Client: The target is a nucleotidyltransferase domain-containing protein from Spirochaetota, with this sequence: MNFGFTDRQKNLLKHILSKYIGSGAVIVYGSRANGKYTERSDVDLVIRGCNENSERLLLSIKDEIDESDFPFLVDIQYYESIKNPELINHINHVGKIIFECGKAH

The starting minibinder is: SKNFLKIISKLKTKRDLRIMIRILLGFVIATTAKIMALKKILKAQGKPDPKIEKQIEQLFEEWDRLKQQMSIAKKKLAAL

Predicted structure:
């Protein structure tokens, strides 16, 4: 699955995420996960199972993505902070892991 | 874009190009924040709003231009 990314774009995003996220997984959800995206669609990300929960980490990731050649806006939050049960349901049903820590083998 | 190409042609050191890239990044981050704030307003309204949608499209055009300028500056920096 490619979420409307080229392989280069996917690898760039994973590389940036790997610099900041040392545990857990990153999940793509929303329109890019269910195939209903346009060129202007955000990349909706959640971090699940990360032992870091600071907003500073999220801002650092967003800033590095904006500095890079990644051509899409990224919205990122922690899975464990989500209170909306409809959003949780959506992520659980259509969410697709793009990056997992400790599964390089 | 004519002004950017003129400015970039005069930047001849790695230091000057790194400064230009930082300035452009500041503008990209600010433009990202404006787009996200307008999208939040649309979401809160729960219905289409053509004025806000037009503002978002104009900001995306600016965002694209800034990212392209930053890419040009990065390529020039790499060639030095």
């Amino acid at each position: 699955m490619n979420f409307g990314f080229t392989d280069r774009q996917k690898n760039l995003l994973k590389h940036i995420l790997s610099k900041y996220i040392g545990s857990g997984a990153v999940i793509v959800y929303g329109s890019r996960a269910n195939g209903k995206y346009t060129e202007r669609s955000d990349v909706d990300l959640v971090i699940r199972g990360c032992n870091e929960n600071s907003e500073r980490l999220l801002l650092s990731i967003k800033d590095e993505i904006d500095e890079s050649d990644f051509p899409f806006l990224v919205d990122i939050q922690y899975y464990e902070s989500i209170k909306n049960p409809e959003l949780i349901n959506h992520i659980n049903h259509v969410g697709k892991i793009i990056f997992e820590c400790g599964k390089a083998h | 874009s004519k002004n950017f190409l003129k400015i970039i042609s005069k930047l001849k050191t790695k230091r000057d190009l790194r400064i230009m890239i930082r300035i452009l990044l500041g503008f990209v981050i600010a433009t990202t924040a404006k787009i996200m704030a307008l999208k939040k307003i649309l979401k809160a309204q729960g219905k289409p709003d053509p004025k806000i949608e037009k503002q978002i499209e104009q900001l995306f055009e600016e965002w694209d231009r800034l990212k392209q300028q930053m890419s040009i500056a990065k390529k020039k920096l790499a060639a030095l």

Consultant: Every structure and binding effect discussed here is inferred by computation, not observed in an experiment.

Client: Take A33->N + M36->D, in the binder's second helix. A33 has no steady contact with the target, while M36 rests against the target's D75. In the model, does this pair tighten or loosen the complex?

Consultant: It loosens the modelled complex greatly, leaving no reliable pose, so the starting design remains our reference. An aspartate near the target's D75 may be repelled, or the asparagine may unsettle the helix. This mutant cannot separate the two effects.

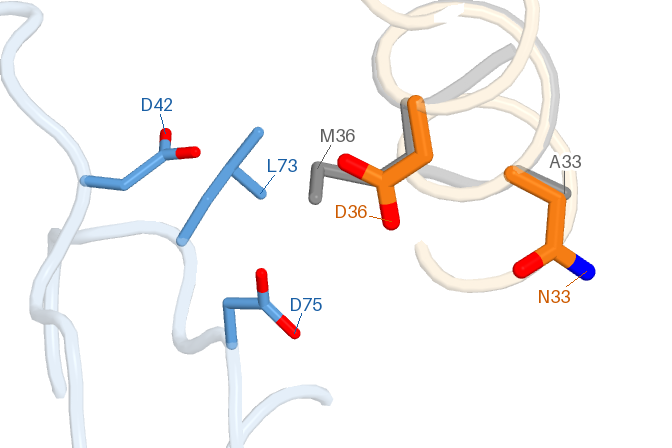
A33->N + M36->D laid onto the reference pose near the target's D42, L73 and D75, with old side chains gray, new ones orange and target residues blue. In every panel, a dashed line is a polar contact in that particular model; some don't hold up in repeat predictions, and the text doesn't count them.

Client: Imagine a binder differing only by W63->L, in the third helix. The tryptophan lies against the target's P71, F72 and L73. How would its affinity compare?

Consultant: Its predicted affinity is lower than the reference's, and its placement becomes uncertain. Leucine is hydrophobic too, but probably too small to cover this nonpolar stretch of target loop as the broad indole ring does.

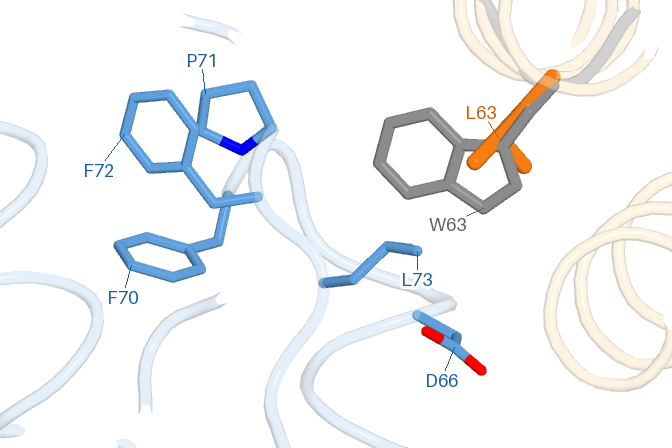
W63->L beside the target's D66 and F70 to L73.

Client: Would L25->K + E57->L bind less well than the reference? L25 sits against the target's D66 and E67, and E57 forms a salt bridge with its R40.

Consultant: Yes, far less well by prediction, with no dependable pose. Lysine might seem suited to those acidic neighbors, but it gives up leucine's packing, while leucine at 57 cannot pair with an arginine. Either loss could be responsible.

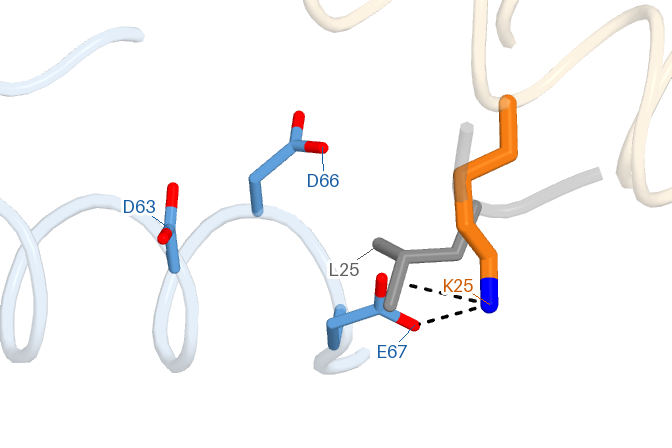
L25->K near the target's D63, D66 and E67.

Client: Would M36->P, replacing the methionine that touches the target's D75, compromise the binder's hold?

Consultant: Yes, the predicted hold is severely compromised, and the binder finds no settled position. Proline lacks the backbone NH needed for a helical hydrogen bond, so it probably distorts the second helix. That says little about whether methionine itself is needed.

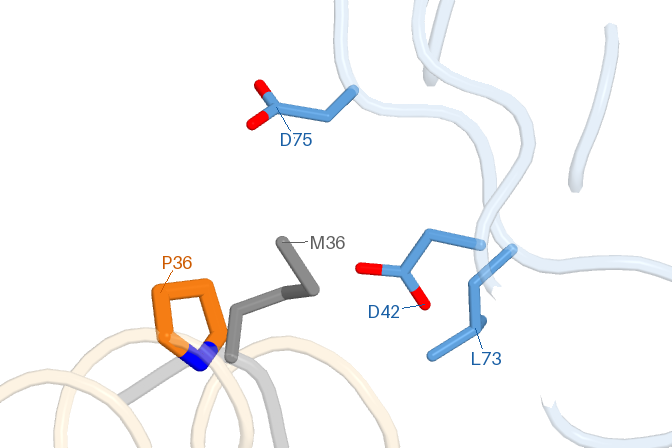
M36->P overlaid on the reference pose, with the target's D42, L73 and D75.

Client: I29, in the second helix, leans on the target's D63. Does I29->D give better affinity?

Consultant: No, much poorer predicted affinity, and no clear docking arrangement. The target's helix here carries D63, D66 and E67, so an added carboxylate is likely to be repelled.

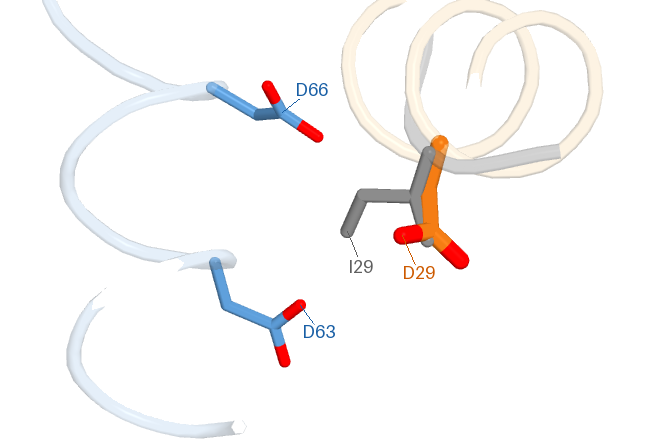
I29->D overlaid on the reference pose, facing the target's D63 and D66.

Client: In the third helix, K67 hydrogen-bonds to the target's backbone at D66, S68 and F70, and S71 only grazes its D69. Does K67->E + S71->A tighten or loosen the complex?

Consultant: It loosens the modelled complex sharply, and no trustworthy pose remains. Lysine can donate hydrogen bonds to the carbonyl oxygens exposed where the target's helix ends, whereas glutamate would repel them. That makes position 67 the likelier cause, though the mutations are not separated.

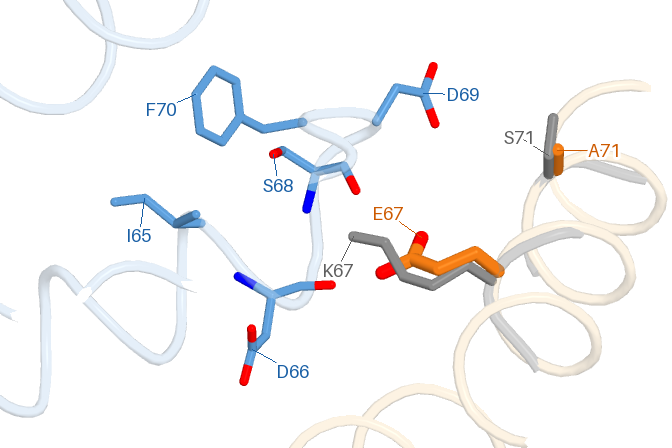
K67->E + S71->A overlaid on the reference pose, near the target's I65, D66 and S68 to F70.

Client: Further along that helix, K74 hydrogen-bonds to the backbone of the target's E67. How would affinity compare with only K74->G?

Consultant: It is predicted to be far lower, with the binding position unresolved. Glycine removes both the hydrogen bond and a positive charge beside an acidic patch, and its flexibility may also fray the helix.

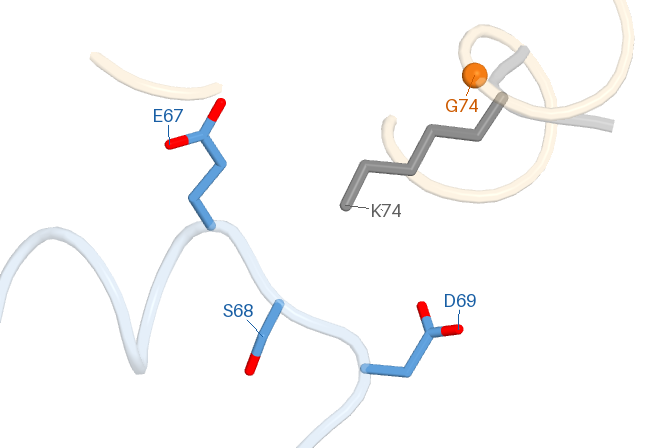
K74->G beside the target's E67, S68 and D69.

Client: Would L25->P + K39->A bind less well? L25 contacts the target's D66 and E67, while K39, later in the same helix, pairs with its D42.

Consultant: Yes, much less well in the prediction, which offers no convincing pose. Proline could bend the helix and alanine cannot form the salt bridge, so there are two plausible causes.

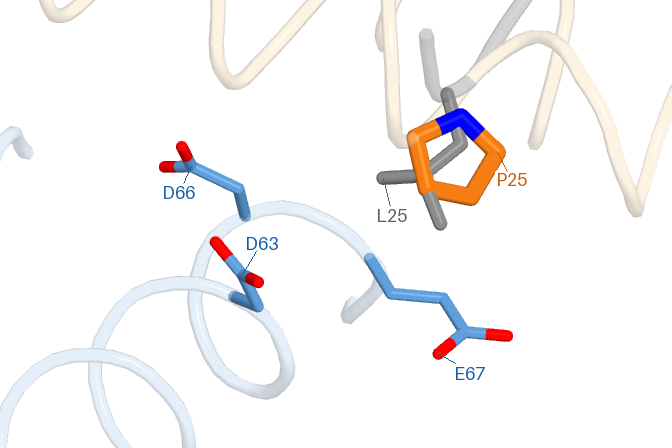
L25->P overlaid on the reference pose, near the target's D63, D66 and E67.

Client: F60, in the third helix, lies against the target's R40 and L73. Would F60->L compromise the hold?

Consultant: Yes, the expected hold weakens drastically, and the pose is no longer well defined. Leucine may lack the reach to span both target residues, and it offers no polar interaction in compensation.

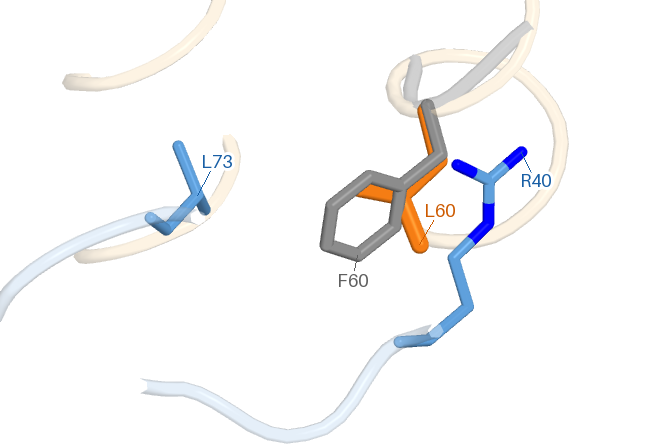
F60->L overlaid on the reference pose, with the target's R40 and L73.

Client: Does D64->W + K67->L improve affinity? D64 forms a salt bridge with the target's R40, and K67 bonds to its backbone at D66, S68 and F70.

Consultant: No, predicted affinity is far poorer, without a credible pose. Neither hydrophobic replacement can reproduce the original polar bonds. Presumably extra nonpolar surface is a poor trade here, although I cannot apportion the loss.

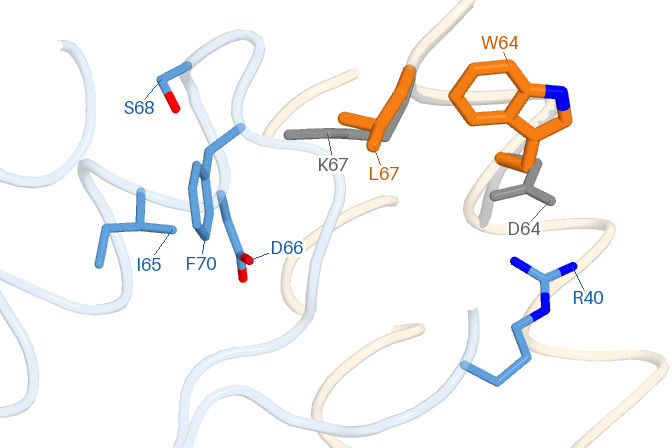
D64->W + K67->L overlaid on the reference pose, near the target's R40, I65, D66, S68 and F70.

Client: V28, in the second helix, nestles against the target's D66. Does V28->M tighten or loosen the complex?

Consultant: It loosens the modelled complex a great deal, leaving the placement in doubt. The longer methionine may crowd a spot that fits compact valine, but that single contact does not explain so large an effect.

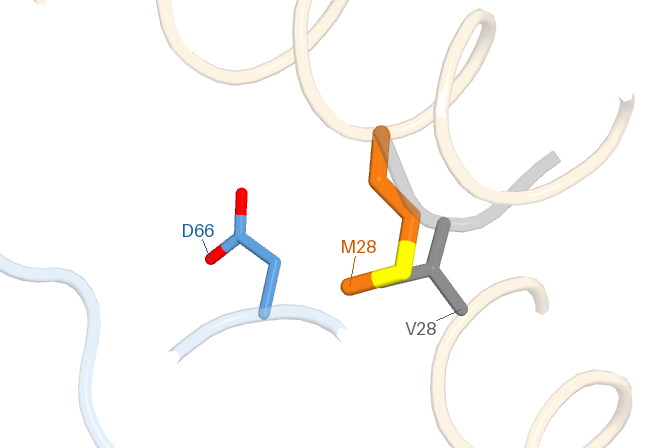
V28->M next to the target's D66.

Client: Imagine only K39->H + D64->L. The old residues form salt bridges with the target's D42 and R40, respectively. How would affinity compare?

Consultant: Predicted affinity is much lower, and no firm pose emerges. Histidine is shorter than lysine and mostly neutral, and leucine is uncharged, so both links to this target loop are probably lost. Their separate importance is unknown.

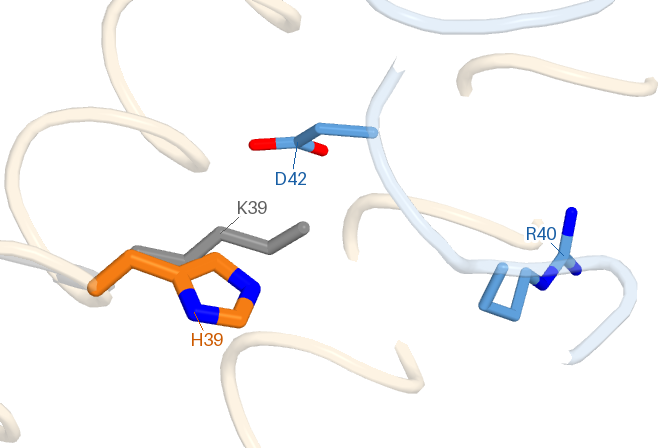
K39->H overlaid on the reference pose, near the target's R40 and D42.

Client: Would I29->P, replacing the isoleucine against the target's D63, bind less well?

Consultant: Yes, less well by prediction, again with an uncertain pose. Proline likely strains the helix and gives up packing. The drop is smaller than with aspartate, perhaps because proline brings no negative charge to this acidic surface.

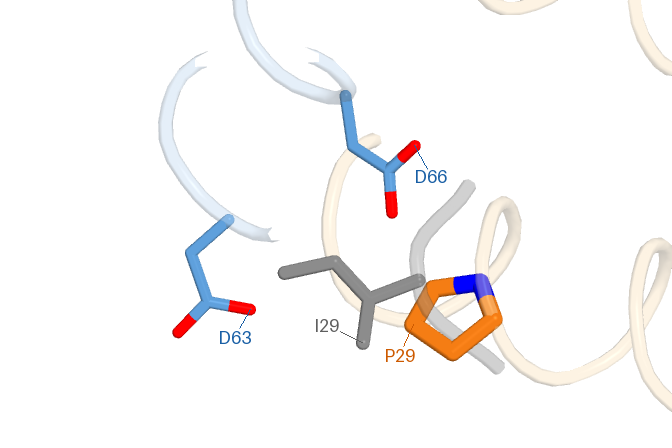
I29->P near the target's D63 and D66.

Client: T32, in the second helix, hydrogen-bonds to the target's D66 and touches both D66 and L73. Would T32->R compromise the hold?

Consultant: Unlikely; the predicted hold tightens greatly, and this mutant becomes the reference. R32 forms salt bridges with the target's D63 and D66 while packing against its K62, D66 and L73. Arginine's length seems to preserve packing while delivering a positive charge to two carboxylates, apparently outweighing the like charge of nearby K62.

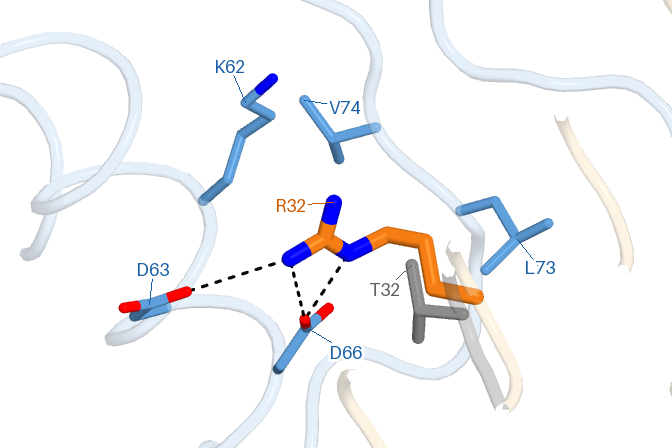
T32->R among the target's K62, D63, D66, L73 and V74.

Client: With R32 in place, M36 touches the target's D42 and D75, and M70, in the third helix, touches its E67. Does M36->D + M70->K give better affinity?

Consultant: Yes, better predicted affinity, so both mutations join R32 in the reference. D36 forms a salt bridge with the target's K62. K70 still rests on the target's E67 and adds hydrogen bonds to the backbone of E67 and S68. Elsewhere, the binder's E61 replaces D64 as a partner for the target's R40, W63 gains a hydrogen bond to the target's D66, and K74 pairs with its D69.

Better charge matching is a plausible reason, but neither mutation can take the credit alone. M36->D also appeared in the much weaker predicted binder carrying A33->N, so its accompanying mutations evidently matter.

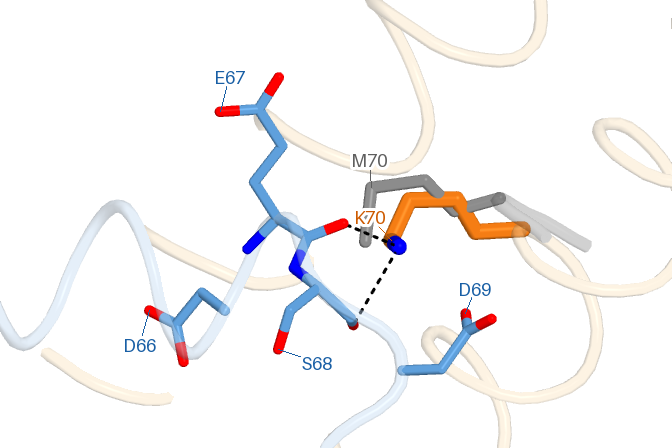
M70->K beside the target's D66, E67, S68 and D69.

Client: K67 now hydrogen-bonds to the target's backbone at I65, D66, S68 and F70. Does K67->M tighten or loosen the complex?

Consultant: It loosens the modelled complex severely, and the binder has no reliable placement. Methionine is similarly long and flexible but lacks the charged amino group. This single mutation suggests that lysine's tip is what counts, consistent with the mutants containing glutamate or leucine here.

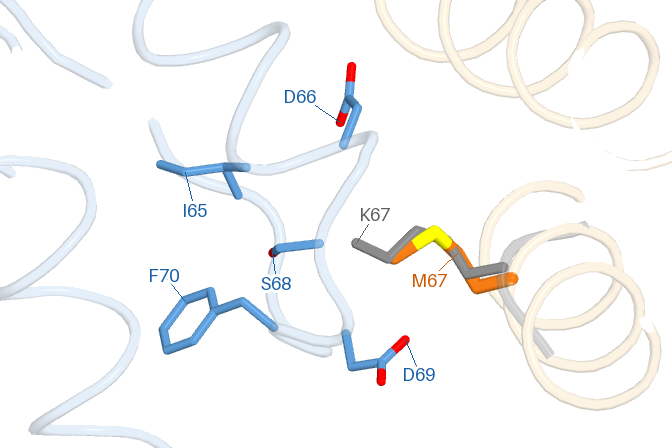
K67->M overlaid on the reference pose, near the target's I65, D66 and S68 to F70.

Client: W63 covers the target's P71, F72 and L73 and hydrogen-bonds to its D66. How would affinity compare with only W63->H?

Consultant: It is predicted to be far lower. H63 keeps only the contact with the target's L73. Histidine has a ring and can donate a hydrogen bond, but it appears too small to reach the other partners.

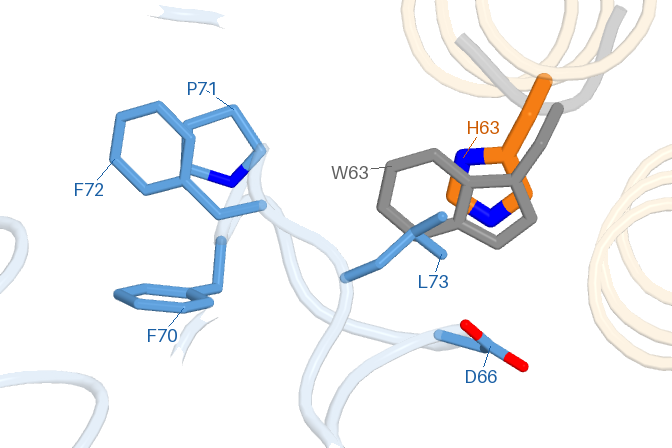
W63->H beside the target's D66 and F70 to L73.

Client: Would W63->F, putting phenylalanine at that same site, bind less well than the reference?

Consultant: Yes, far less well in the model. F63 likewise touches only the target's L73, and it has no donor for D66. Together with leucine and histidine, this suggests that being hydrophobic or aromatic is insufficient. Tryptophan combines a broad surface with a ring NH.

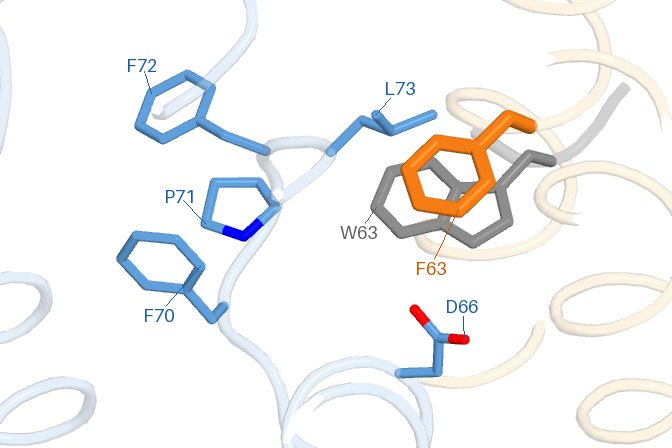
W63->F beside the target's D66 and F70 to L73.

Client: Would F60->K compromise the hold? The phenylalanine still lies against the target's R40 and L73.

Consultant: Unlikely; the predicted hold tightens, and this mutant becomes the reference. K60 keeps the packing on the target's L73, hydrogen-bonds to the backbone of its R40 and forms a salt bridge with its D42. Lysine's hydrocarbon stem seems to stand in for the ring while its tip adds polar bonds that neither phenylalanine nor leucine can make.

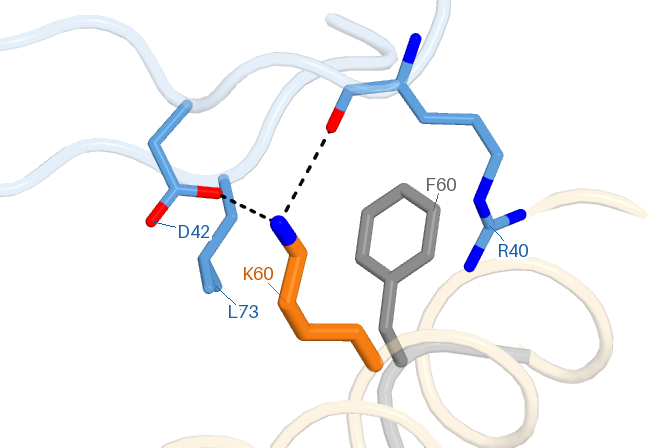
F60->K with the target's R40, D42 and L73.

Client: Which design is best overall?

Consultant: The one carrying T32->R + M36->D + F60->K + M70->K, which has a confidently modelled interface and is predicted to bind far better than the start. Its sequence is: SKNFLKIISKLKTKRDLRIMIRILLGFVIATRAKIDALKKILKAQGKPDPKIEKQIEQLKEEWDRLKQQKSIAKKKLAAL

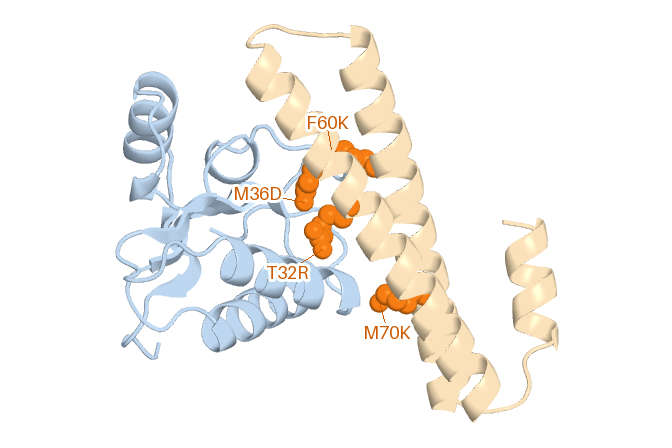
The whole final complex, with the target pale blue, the binder pale orange and the side chains that differ from the start as orange spheres.

Client: So what does this target want from a binder?

Consultant: The predictions favor long, positively charged side chains around a hydrophobic anchor. The anchor is the binder's W63, covering the target's P71, F72 and L73 and bonding to its D66. Arginine at 32 pairs with the target's D63 and D66, lysine at 60 reaches its D42, and lysine at 67 engages the backbone where its helix ends. K74 is favored beside the target's D69, as is compact V28 against its D66.

The binder's L25, I29 and I35 add packing in the final model, and K39 pairs with the target's D42 and D75. Acidic residues fit where they have a basic partner: E57 and D64 with the target's R40, and D36 with its K62, despite the nearby D75. D36 and K70, which lies against the target's E67, are supported only as a pair.

The predictions argue against proline or glycine at the helical contacts tried, negative charge at 29, smaller side chains at 63, leucine at 60, methionine at 28, and losing the charged tip at 67.